Researcher: The target is a DeoR family transcriptional regulator from Bacteroidota.

Target sequence: MLKEERLDYILKKLQTDNKVLQTELSNDLQVSEDTVRRDLESLAQSGLLIKVRGGAIPHSPHPYSFKERIGIHEDDKRTIAGKALSFLHDGQTIIMDGGTSTYTLVKMFPANLRLTVITNSVPIAMQLMEHPSTEVILTGGRVFKNSQVTSGLDTIRMLEKFRADICFLGVCSLHPTAGITGIDLGETEVKYSMIRSASRVMALATIDKMGTAEPFKVCDITELDTIITDRVNEEVIQPYLNLGIKVI

Starting minibinder: MTKEELRKEYAFKRIKSKLKRFMKFDGDDDEEEFAAIDNMTPEELAEFMEERGYGHFFDESLKDLLQ

This is the structural model for those sequences.
């Protein structure tokens, strides 16, 4: 079997199974585990998968800009936002991460809900300008235009001054062992600061982001209190439940 | 250990860690208190947090542990 044929097999199996194991690939392809390990390294260096201990998992399905993601999975994001609203009550301090799921949530705030919202997201701050009962604190710092959020040390230092009741975290990738991961080091550092500044952390994620990873780690998955998702698939969610995380 | 017992164990560890982090931000960085927190029951921790003004932040997190 040609190397290109092995690599294509690995990618197709990864797409089907959402993971591949070195031992299974070695048996399937009738090559050594060292050959499979080198094949996985080659694919990872090409950006086609994420290596993990003993195998590989896929990248996030949606590595797009904020603008491009607004139109994707709109109904699912409204479902997630509806579930998230039940955690909000008057007088809370909320850290609101950037993202289209968190953006959908703020669009659904009842007019009489009285909160303090801390965000690094320009679109979220703009949306809340029209909300009569929220106090909005937009963090300073350099704007990362792809995600339309502030980042850098000034953003991190400002977030660290707050103790929030809840952080609603936008995520591109969730995995039980790889944790919460992202594509940009600067964004992952800001997200970690948000996580550290809140008593409860709730990730808002469509189900297709679960079991995926990206190169930069935000945190271990056990920093989350709850994952709020559009659909609860028992097989997908079980590893998170085993780690003390609610999935709703 | 059941899945429910494991979930509660992880949740309890997370609450203790977050509480200590908040206490450090407030300047309450006392190693003897942190050690005492590690040995508290959920009921004792709930009382401690209420007395120290942290109860608001952790009410919902503690609800499952205290039933």
């Amino acid at each position: 079997m040609l190397k290109e044929e092995r690599l294509d097999y690995i990618l197709k199996k990864l797409q089907t199974d959402n993971k591949v194991l070195q031992t299974e690939l070695s048996n399937d392809l009738q090559v050594s585990e060292d050959t499979v390990r080198r094949d996985l390294e080659s694919l990872a260096q090409s950006g086609l998968l994420i290596k993990v201990r003993g195998g590989a998992i896929p990248h996030s399905p949606h590595p797009y800009s904020f603008k491009e993601r607004i139109g994707i999975h709109e109904d699912d994001k409204r479902t997630i936002a509806g579930k998230a609203l039940s955690f909000l009550h008057d007088g809370q301090t909320i850290i609101m991460d950037g993202g289209t799921s968190t953006y959908t949530l703020v669009k659904m705030f009842p007019a009489n809900l009285r909160l303090t919202v801390i965000t690094n997201s320009v679109p979220i701050a703009m949306q809340l300008m029209e909300h009569p009962s929220t106090e909005v604190i937009l963090t300073g710092g350099r704007v990362f235009k792809n995600s339309q959020v502030t980042s850098g040390l000034d953003t991190i230092r400002m977030l660290e001054k707050f103790r929030a009741d809840i952080c609603f975290l936008g995520v591109c990738s969730l995995h039980p062992t790889a944790g919460i991961t992202g594509i940009d080091l600067g964004e992952t550092e800001v997200k970690y600061s948000m996580i550290r500044s809140a008593s409860r952390v709730m990730a808002l994620a469509t189900i297709d982001k679960m079991g995926t990873a990206e190169p930069f780690k935000v945190c271990d998955i056990t920093e989350l209190d709850t994952i709020i998702t559009d659909r609860v698939n028992e097989e997908v969610i079980q590893p998170y439940l085993n780690l003390g995380i609610k999935v709703i | 250990m059941t899945k429910e017992e494991l979930r509660k164990e992880y949740a309890f560890k997370r609450i203790k860690s977050k509480l200590k982090r908040f206490m450090k931000f407030d300047g309450d960085d006392d190693e003897e208190e942190f050690a005492a927190i590690d040995n508290m029951t959920p009921e004792e921790l709930a009382e401690f947090m209420e007395e120290r003004g942290y109860g608001h932040f952790f009410d919902e997190s503690l609800k499952d542990l205290l039933q």

Modeller: Every structure here is predicted, and every binding outcome is inferred from those structures rather than measured.

Researcher: The first trial is Glu60Asp, in the binder's helix 4, where the glutamate rests against target Arg200. What happens?

Modeller: It is predicted to be helpful, and the variant becomes the working design. Asp60 hydrogen-bonds to target His89, while target Arg200 gains a contact with binder Ser61 and a salt bridge with binder Asp64. The shorter acid may leave room for its neighbours to engage that arginine.

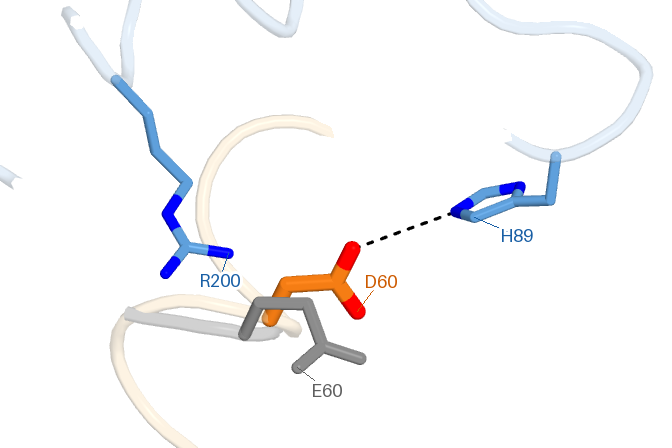
Glu60Asp beside target His89 and Arg200, with the old side chain gray, the new one orange and target residues blue. Here and below, any dashes link polar atoms that lie close in one sampled model; only those that persist from model to model count as bonds in the text.

Researcher: What about Asp60Phe, replacing that partner of target His89 with a ring?

Modeller: This is a far poorer predicted binder, so Asp60 stays. Phe60 lies against target Arg200, which loses its contacts with binder Ser61 and Asp64. The ring probably crowds out useful polar interactions.

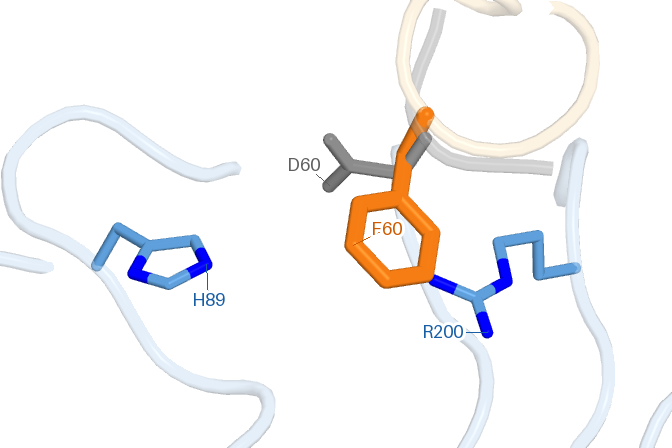
Asp60Phe beside target His89 and Arg200.

Researcher: In helix 1, binder Arg14 touches target Glu223 and Leu224 and hydrogen-bonds to the backbone of Leu224 and Gly244. How does Arg14Glu fare?

Modeller: It is predicted to be very damaging. The binder cannot be placed reliably, so its new contacts are unknown. Glutamate cannot donate hydrogen bonds to backbone carbonyls, and target Glu223 and Asp225 probably repel it.

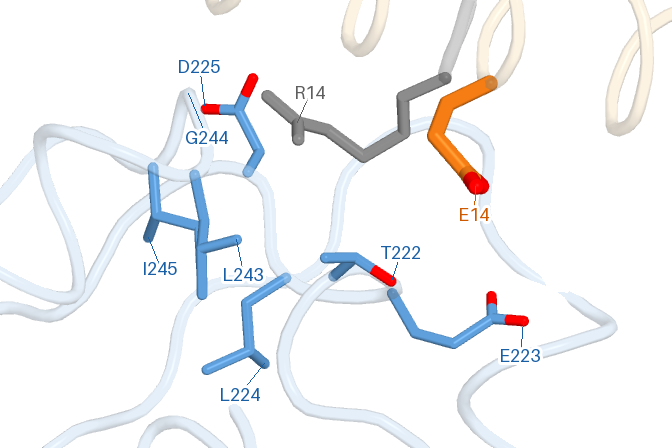
Arg14Glu near target Glu223, Leu224, Asp225 and Gly244.

Researcher: Suppose Arg14Ser comes with His56Lys and Asp64Gln. In helix 4, binder His56 grazes target Asp165, and binder Asp64 forms salt bridges with target Arg200 and Lys246.

Modeller: Together they are predicted to weaken binding greatly, and no dependable arrangement emerges. Serine lacks arginine's reach and glutamine cannot form salt bridges, but the blame cannot be divided among the three.

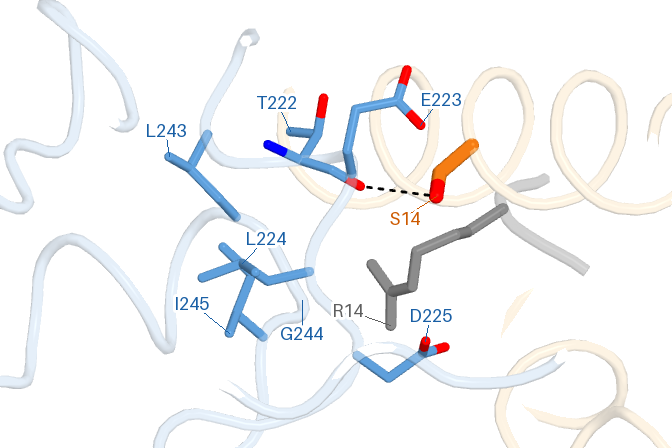
Arg14Ser near target Glu223, Leu224 and Gly244.

Researcher: And Arg14Phe alone, at the same target loops?

Modeller: That variant is predicted to bind much more weakly, with its placement unresolved. Phenylalanine offers bulk without charge or side-chain hydrogen bonds, suggesting that size alone does not satisfy this site.

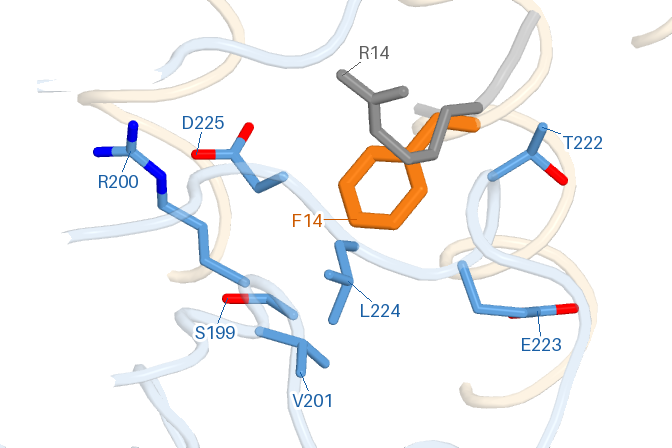
Arg14Phe near target Glu223, Leu224 and Asp225.

Researcher: How about Arg7Gln with Asp60Glu? Binder Arg7, in helix 1, touches target Leu241 and hydrogen-bonds to its backbone, while binder Asp60 bonds to target His89.

Modeller: The pair is predicted to be harmful. Gln7 sits against target Gly244, Glu60 only brushes target His89 and Arg200, and binder Asp64 loses its salt bridge to that arginine. This fits the earlier preference for aspartate, though Arg7Gln may contribute.

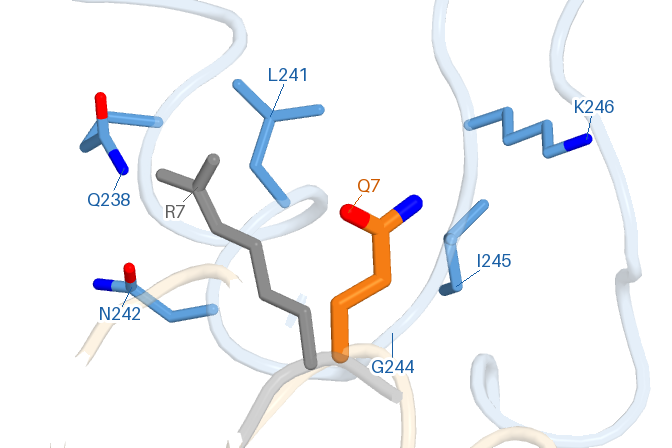
Arg7Gln near target Leu241, Asn242 and Gly244.

Researcher: Next are Phe22Leu, Phe57Asp and Asp60Ser. Binder Phe22, in helix 1, lies against target Arg163, Ser197, Ala198 and Ser199. Binder Phe57, in helix 4, touches target Arg163 and Ala164, and its backbone hydrogen-bonds to Ser199. Binder Asp60 still meets target His89.

Modeller: The result is a much poorer predicted binder, with no trustworthy docking. Both rings cover one target patch, so losing them may undo its packing, although the change at position 60 could also matter.

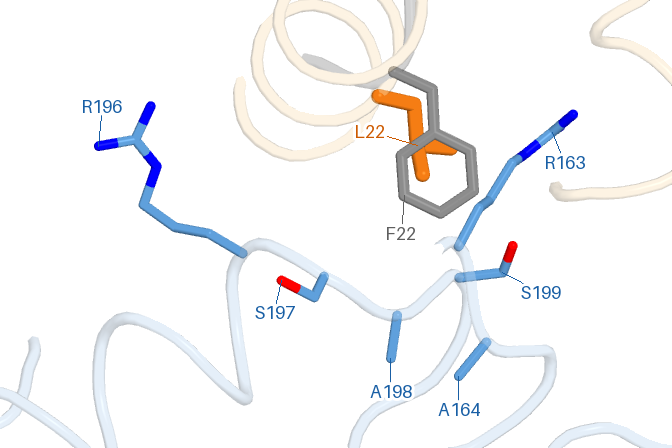
Phe22Leu near target Arg163, Ser197, Ala198 and Ser199.

Researcher: What of Arg7Ala, Phe22Ala and Asp26Asn? The first two sites meet target Leu241 and the Arg163 patch, and binder Asp26, also in helix 1, forms a salt bridge with target Arg163.

Modeller: They are predicted to be severely damaging, leaving the complex uncertain. The alanines strip away contact surface and asparagine removes a charge, any of which might be responsible.

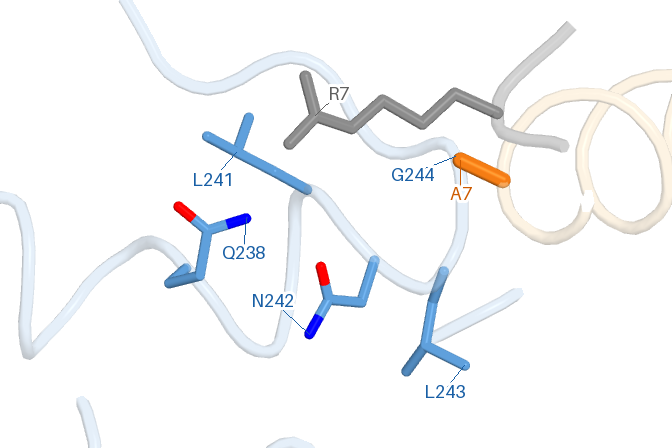
Arg7Ala near target Gln238, Leu241 and Asn242.

Researcher: Take Arg14Lys, Phe22Gln and Asp60Leu. The old residues meet the target at the Leu224 loop, the Arg163 patch and His89, respectively.

Modeller: Predicted binding is far weaker, and the binder finds no convincing position. Lysine keeps the charge but lacks arginine's branched hydrogen-bonding group. Its effect cannot be separated from the loss of the ring and the acid.

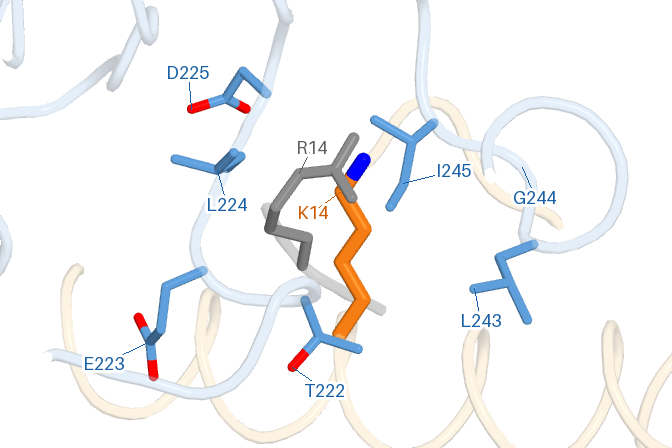
Arg14Lys near target Glu223, Leu224 and Gly244.

Researcher: And Arg21Lys, Phe22Ile and His56Ser? Binder Arg21, in helix 1, pairs with target Glu223 and touches the like-charged Arg196. Binder Phe22 covers its patch, and binder His56 skims target Asp165.

Modeller: This combination is predicted to be very harmful, and no reliable contacts can be read. Branched isoleucine may substitute badly for a flat ring, but Phe22 has not been changed alone.

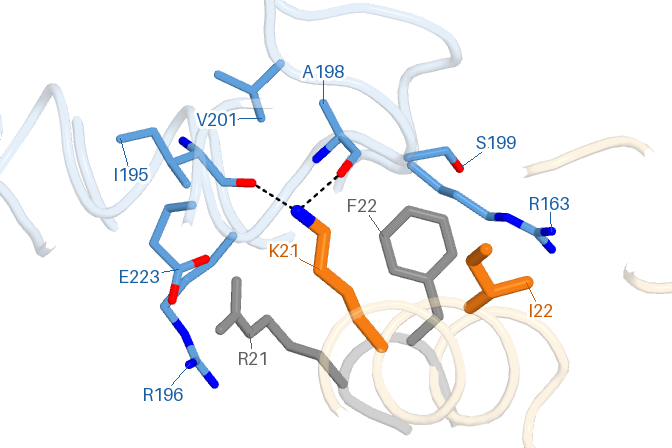
Arg21Lys and Phe22Ile near target Arg163, Arg196, Ser199 and Glu223.

Researcher: Now Tyr10Pro, Phe25Leu and Phe58Trp. In the binder's helix 1, Tyr10 touches target Leu243, while Phe25 has no consistent partner. In its helix 4, Phe58 touches target Ser199.

Modeller: These are predicted to weaken binding sharply. Pro10 meets target Thr222, Leu25 meets target Arg163, and Trp58 stays on target Ser199. Despite gains elsewhere, binder Arg14 loses target Leu224 and binder Ser61 loses target Arg200. Proline may distort helix 1, though the other mutations could share the blame.

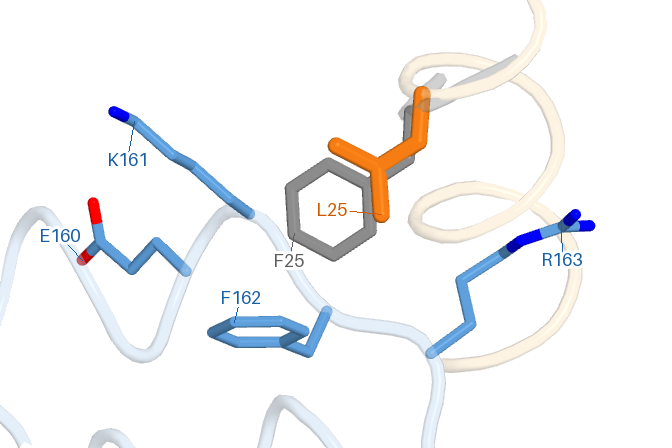
Phe25Leu near target Glu160 and Arg163, with the old binder laid onto the new pose.

Researcher: Binder Lys18, in helix 1, forms a salt bridge with target Glu223 and hydrogen-bonds to its backbone. What does Lys18Asn do?

Modeller: It makes a far poorer predicted binder, whose position is unclear. Short, neutral asparagine probably cannot replace a long, positive side chain reaching into this acidic region.

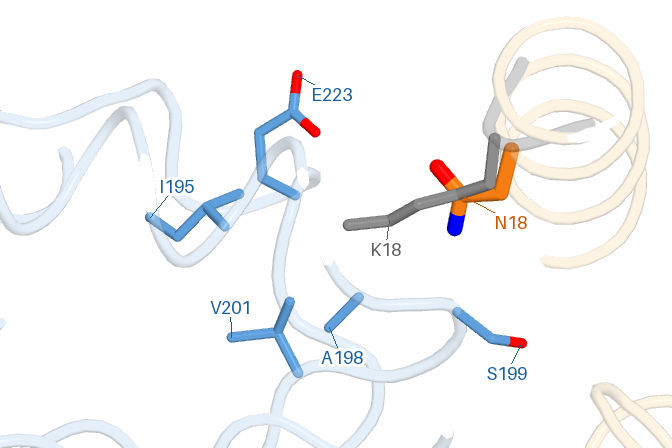
Lys18Asn near target Ala198, Ser199 and Glu223.

Researcher: The working design still carries only Glu60Asp. What if Ser17Arg and Phe57Tyr join it? Binder Ser17, in helix 1, has no lasting target contact, while binder Phe57 meets target Arg163, Ala164 and Ser199.

Modeller: The pair is predicted to be advantageous, and both are carried forward. Arg17 hydrogen-bonds to the backbone of target Thr222, and Tyr57 keeps the phenylalanine's contacts. Binder Arg7 gains hydrogen bonds to target Gln238 and Asn242, while binder Arg21 stops leaning on target Arg196. Arg17's longer reach is a plausible cause, but neither mutation is isolated.

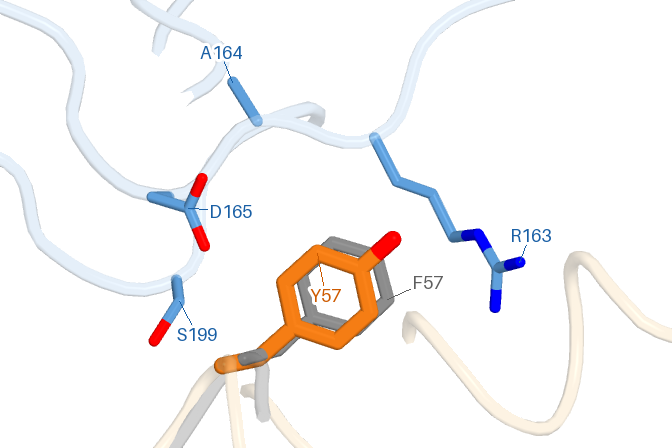
Phe57Tyr near target Arg163, Ala164, Asp165 and Ser199.

Researcher: Then come Tyr10Ala, Met49Ala and Tyr57Phe. Binder Tyr10 touches target Leu243, binder Met49 in helix 3 has no regular target partner, and binder Tyr57 sits on target Arg163 and Ala164.

Modeller: This variant is predicted to bind more tightly and becomes the working design. Ala10 still touches target Leu243, Ala49 remains without a partner, and Phe57 also reaches target Asp165. Binder Arg14 gains a salt bridge to target Asp225 and a hydrogen bond to the backbone of Leu243. Binder Arg7 loses its bond to the target Leu241 backbone, and binder Lys18 its salt bridge to target Glu223. A smaller residue at position 10 may let Arg14 settle in, though the credit belongs to the set.

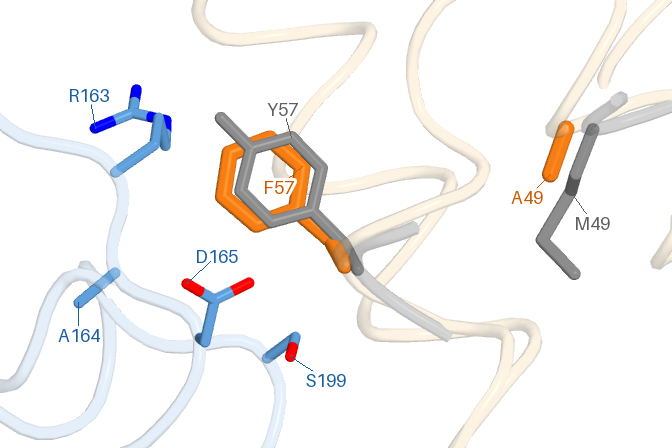
Tyr57Phe and Met49Ala, with target Arg163, Ala164, Asp165 and Ser199.

Researcher: How do Arg7Tyr, Arg21Trp and Phe22Gln fare? Binder Arg7 now engages target Gln238, Leu241 and Asn242, binder Arg21 meets target Arg196 and Glu223, and binder Phe22 retains its patch.

Modeller: They are predicted to be highly damaging, with no credible binding arrangement. Losing the arginines' polar contacts, the ring at position 22, or both could explain it.

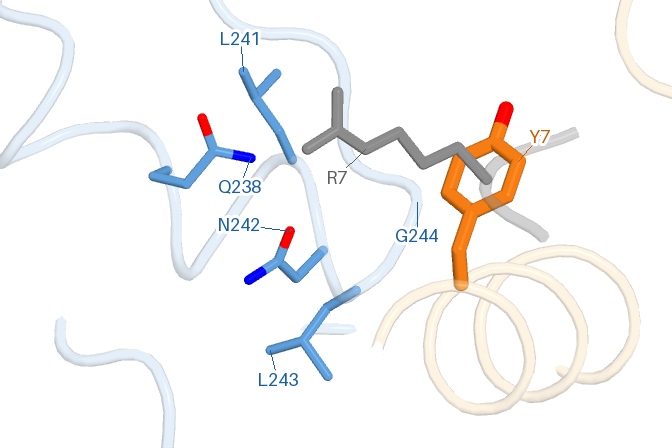
Arg7Tyr near target Gln238, Leu241 and Asn242.

Researcher: What about Phe25Leu alone? In the working design, that ring rests on target Glu160 and Arg163.

Modeller: It is predicted to weaken binding. Leu25 touches target Arg163 and bonds to it through the binder backbone, but no longer reaches target Glu160. Binder Lys3 and Leu6 gain contacts, while binder Arg7 loses its hydrogen bonds to target Gln238 and Asn242. The ring may help seat the whole helix.

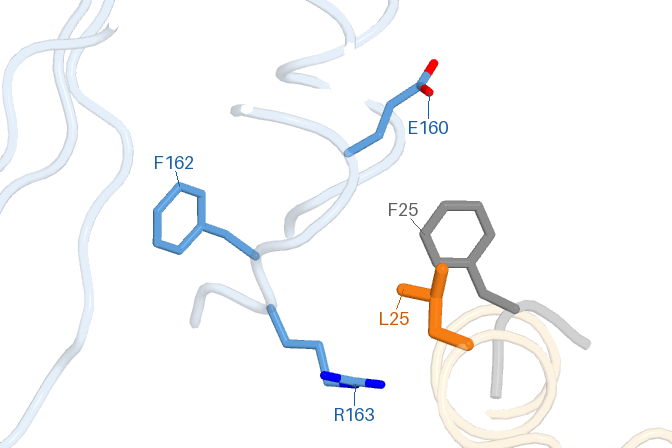
Phe25Leu near target Glu160, Phe162 and Arg163.

Researcher: And Phe25Leu together with Glu50Lys? Binder Glu50, in helix 3, makes no persistent target contact.

Modeller: This is also a poorer predicted binder than the working design, so neither mutation is kept. Leu25 touches target Arg163, Lys50 finds no partner, and binder Arg7 loses the same hydrogen bonds. Phe25Leu probably suffices to explain the decline.

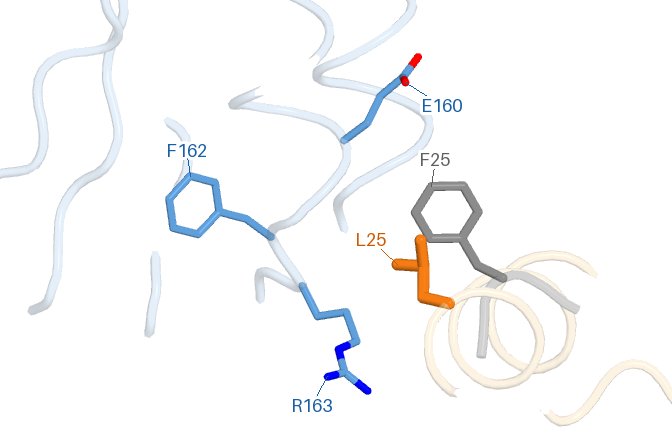
Phe25Leu beside target Glu160, Phe162 and Arg163.

Researcher: What follows from Lys18Glu and Asp60Arg? Binder Lys18 now pairs with target Asp225 and hydrogen-bonds to the backbone of Ser199 and Glu223. Binder Asp60 bonds to target His89.

Modeller: These charge reversals are predicted to be very harmful, and the binder's placement is unreliable. Glu18 would face the target's acidic loop and Arg60 would approach target Arg200, so repulsion is plausible at either site.

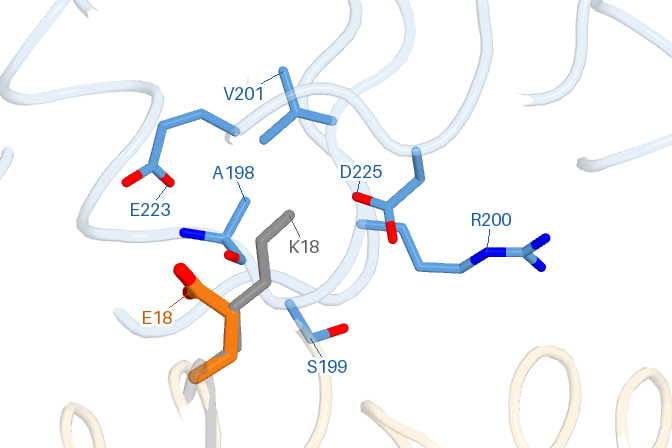
Lys18Glu near target Ser199, Glu223 and Asp225, with the variant laid onto the earlier design's pose.

Researcher: Which design is best overall?

Modeller: The one carrying Tyr10Ala, Ser17Arg, Met49Ala and Glu60Asp, with position 57 back to phenylalanine. It is a far better predicted binder than the start, and its interface is modelled with confidence.

Final sequence: MTKEELRKEAAFKRIKRKLKRFMKFDGDDDEEEFAAIDNMTPEELAEFAEERGYGHFFDDSLKDLLQ

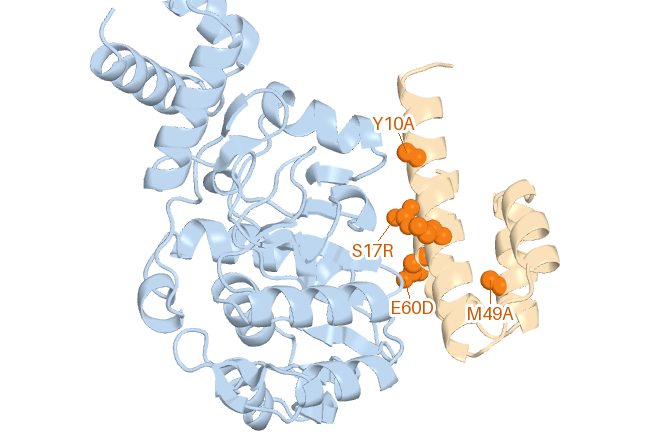
The final complex, with the target pale blue, the binder pale orange and side chains that differ from the start as orange spheres.

Researcher: What does this target want from a binder?

Modeller: The predictions favor long, positive side chains along helix 1, facing the target's loop from Thr222 to Asp225. Single mutations support binder Arg14 and Lys18 most directly, and both combine salt bridges with hydrogen bonds to the target backbone. Binder Arg17 and Arg21 join that network, and binder Arg7 reaches target Gln238 and Asn242.

They also favor aromatic rings at binder positions 22, 25 and 57 around target Arg163, though only Phe25 is tested alone. At position 60 they prefer a short acid, which bonds to target His89 and leaves target Arg200 to binder Ser61 and Asp64. Alanine appears sufficient at position 10.

They argue against acidic or aromatic replacements for Arg14, a short neutral residue at 18, leucine at 25 and a bulky ring at 60. Proline within helix 1 and charge reversals at 18 and 60 also look unfavorable, on the weaker evidence of combined mutations.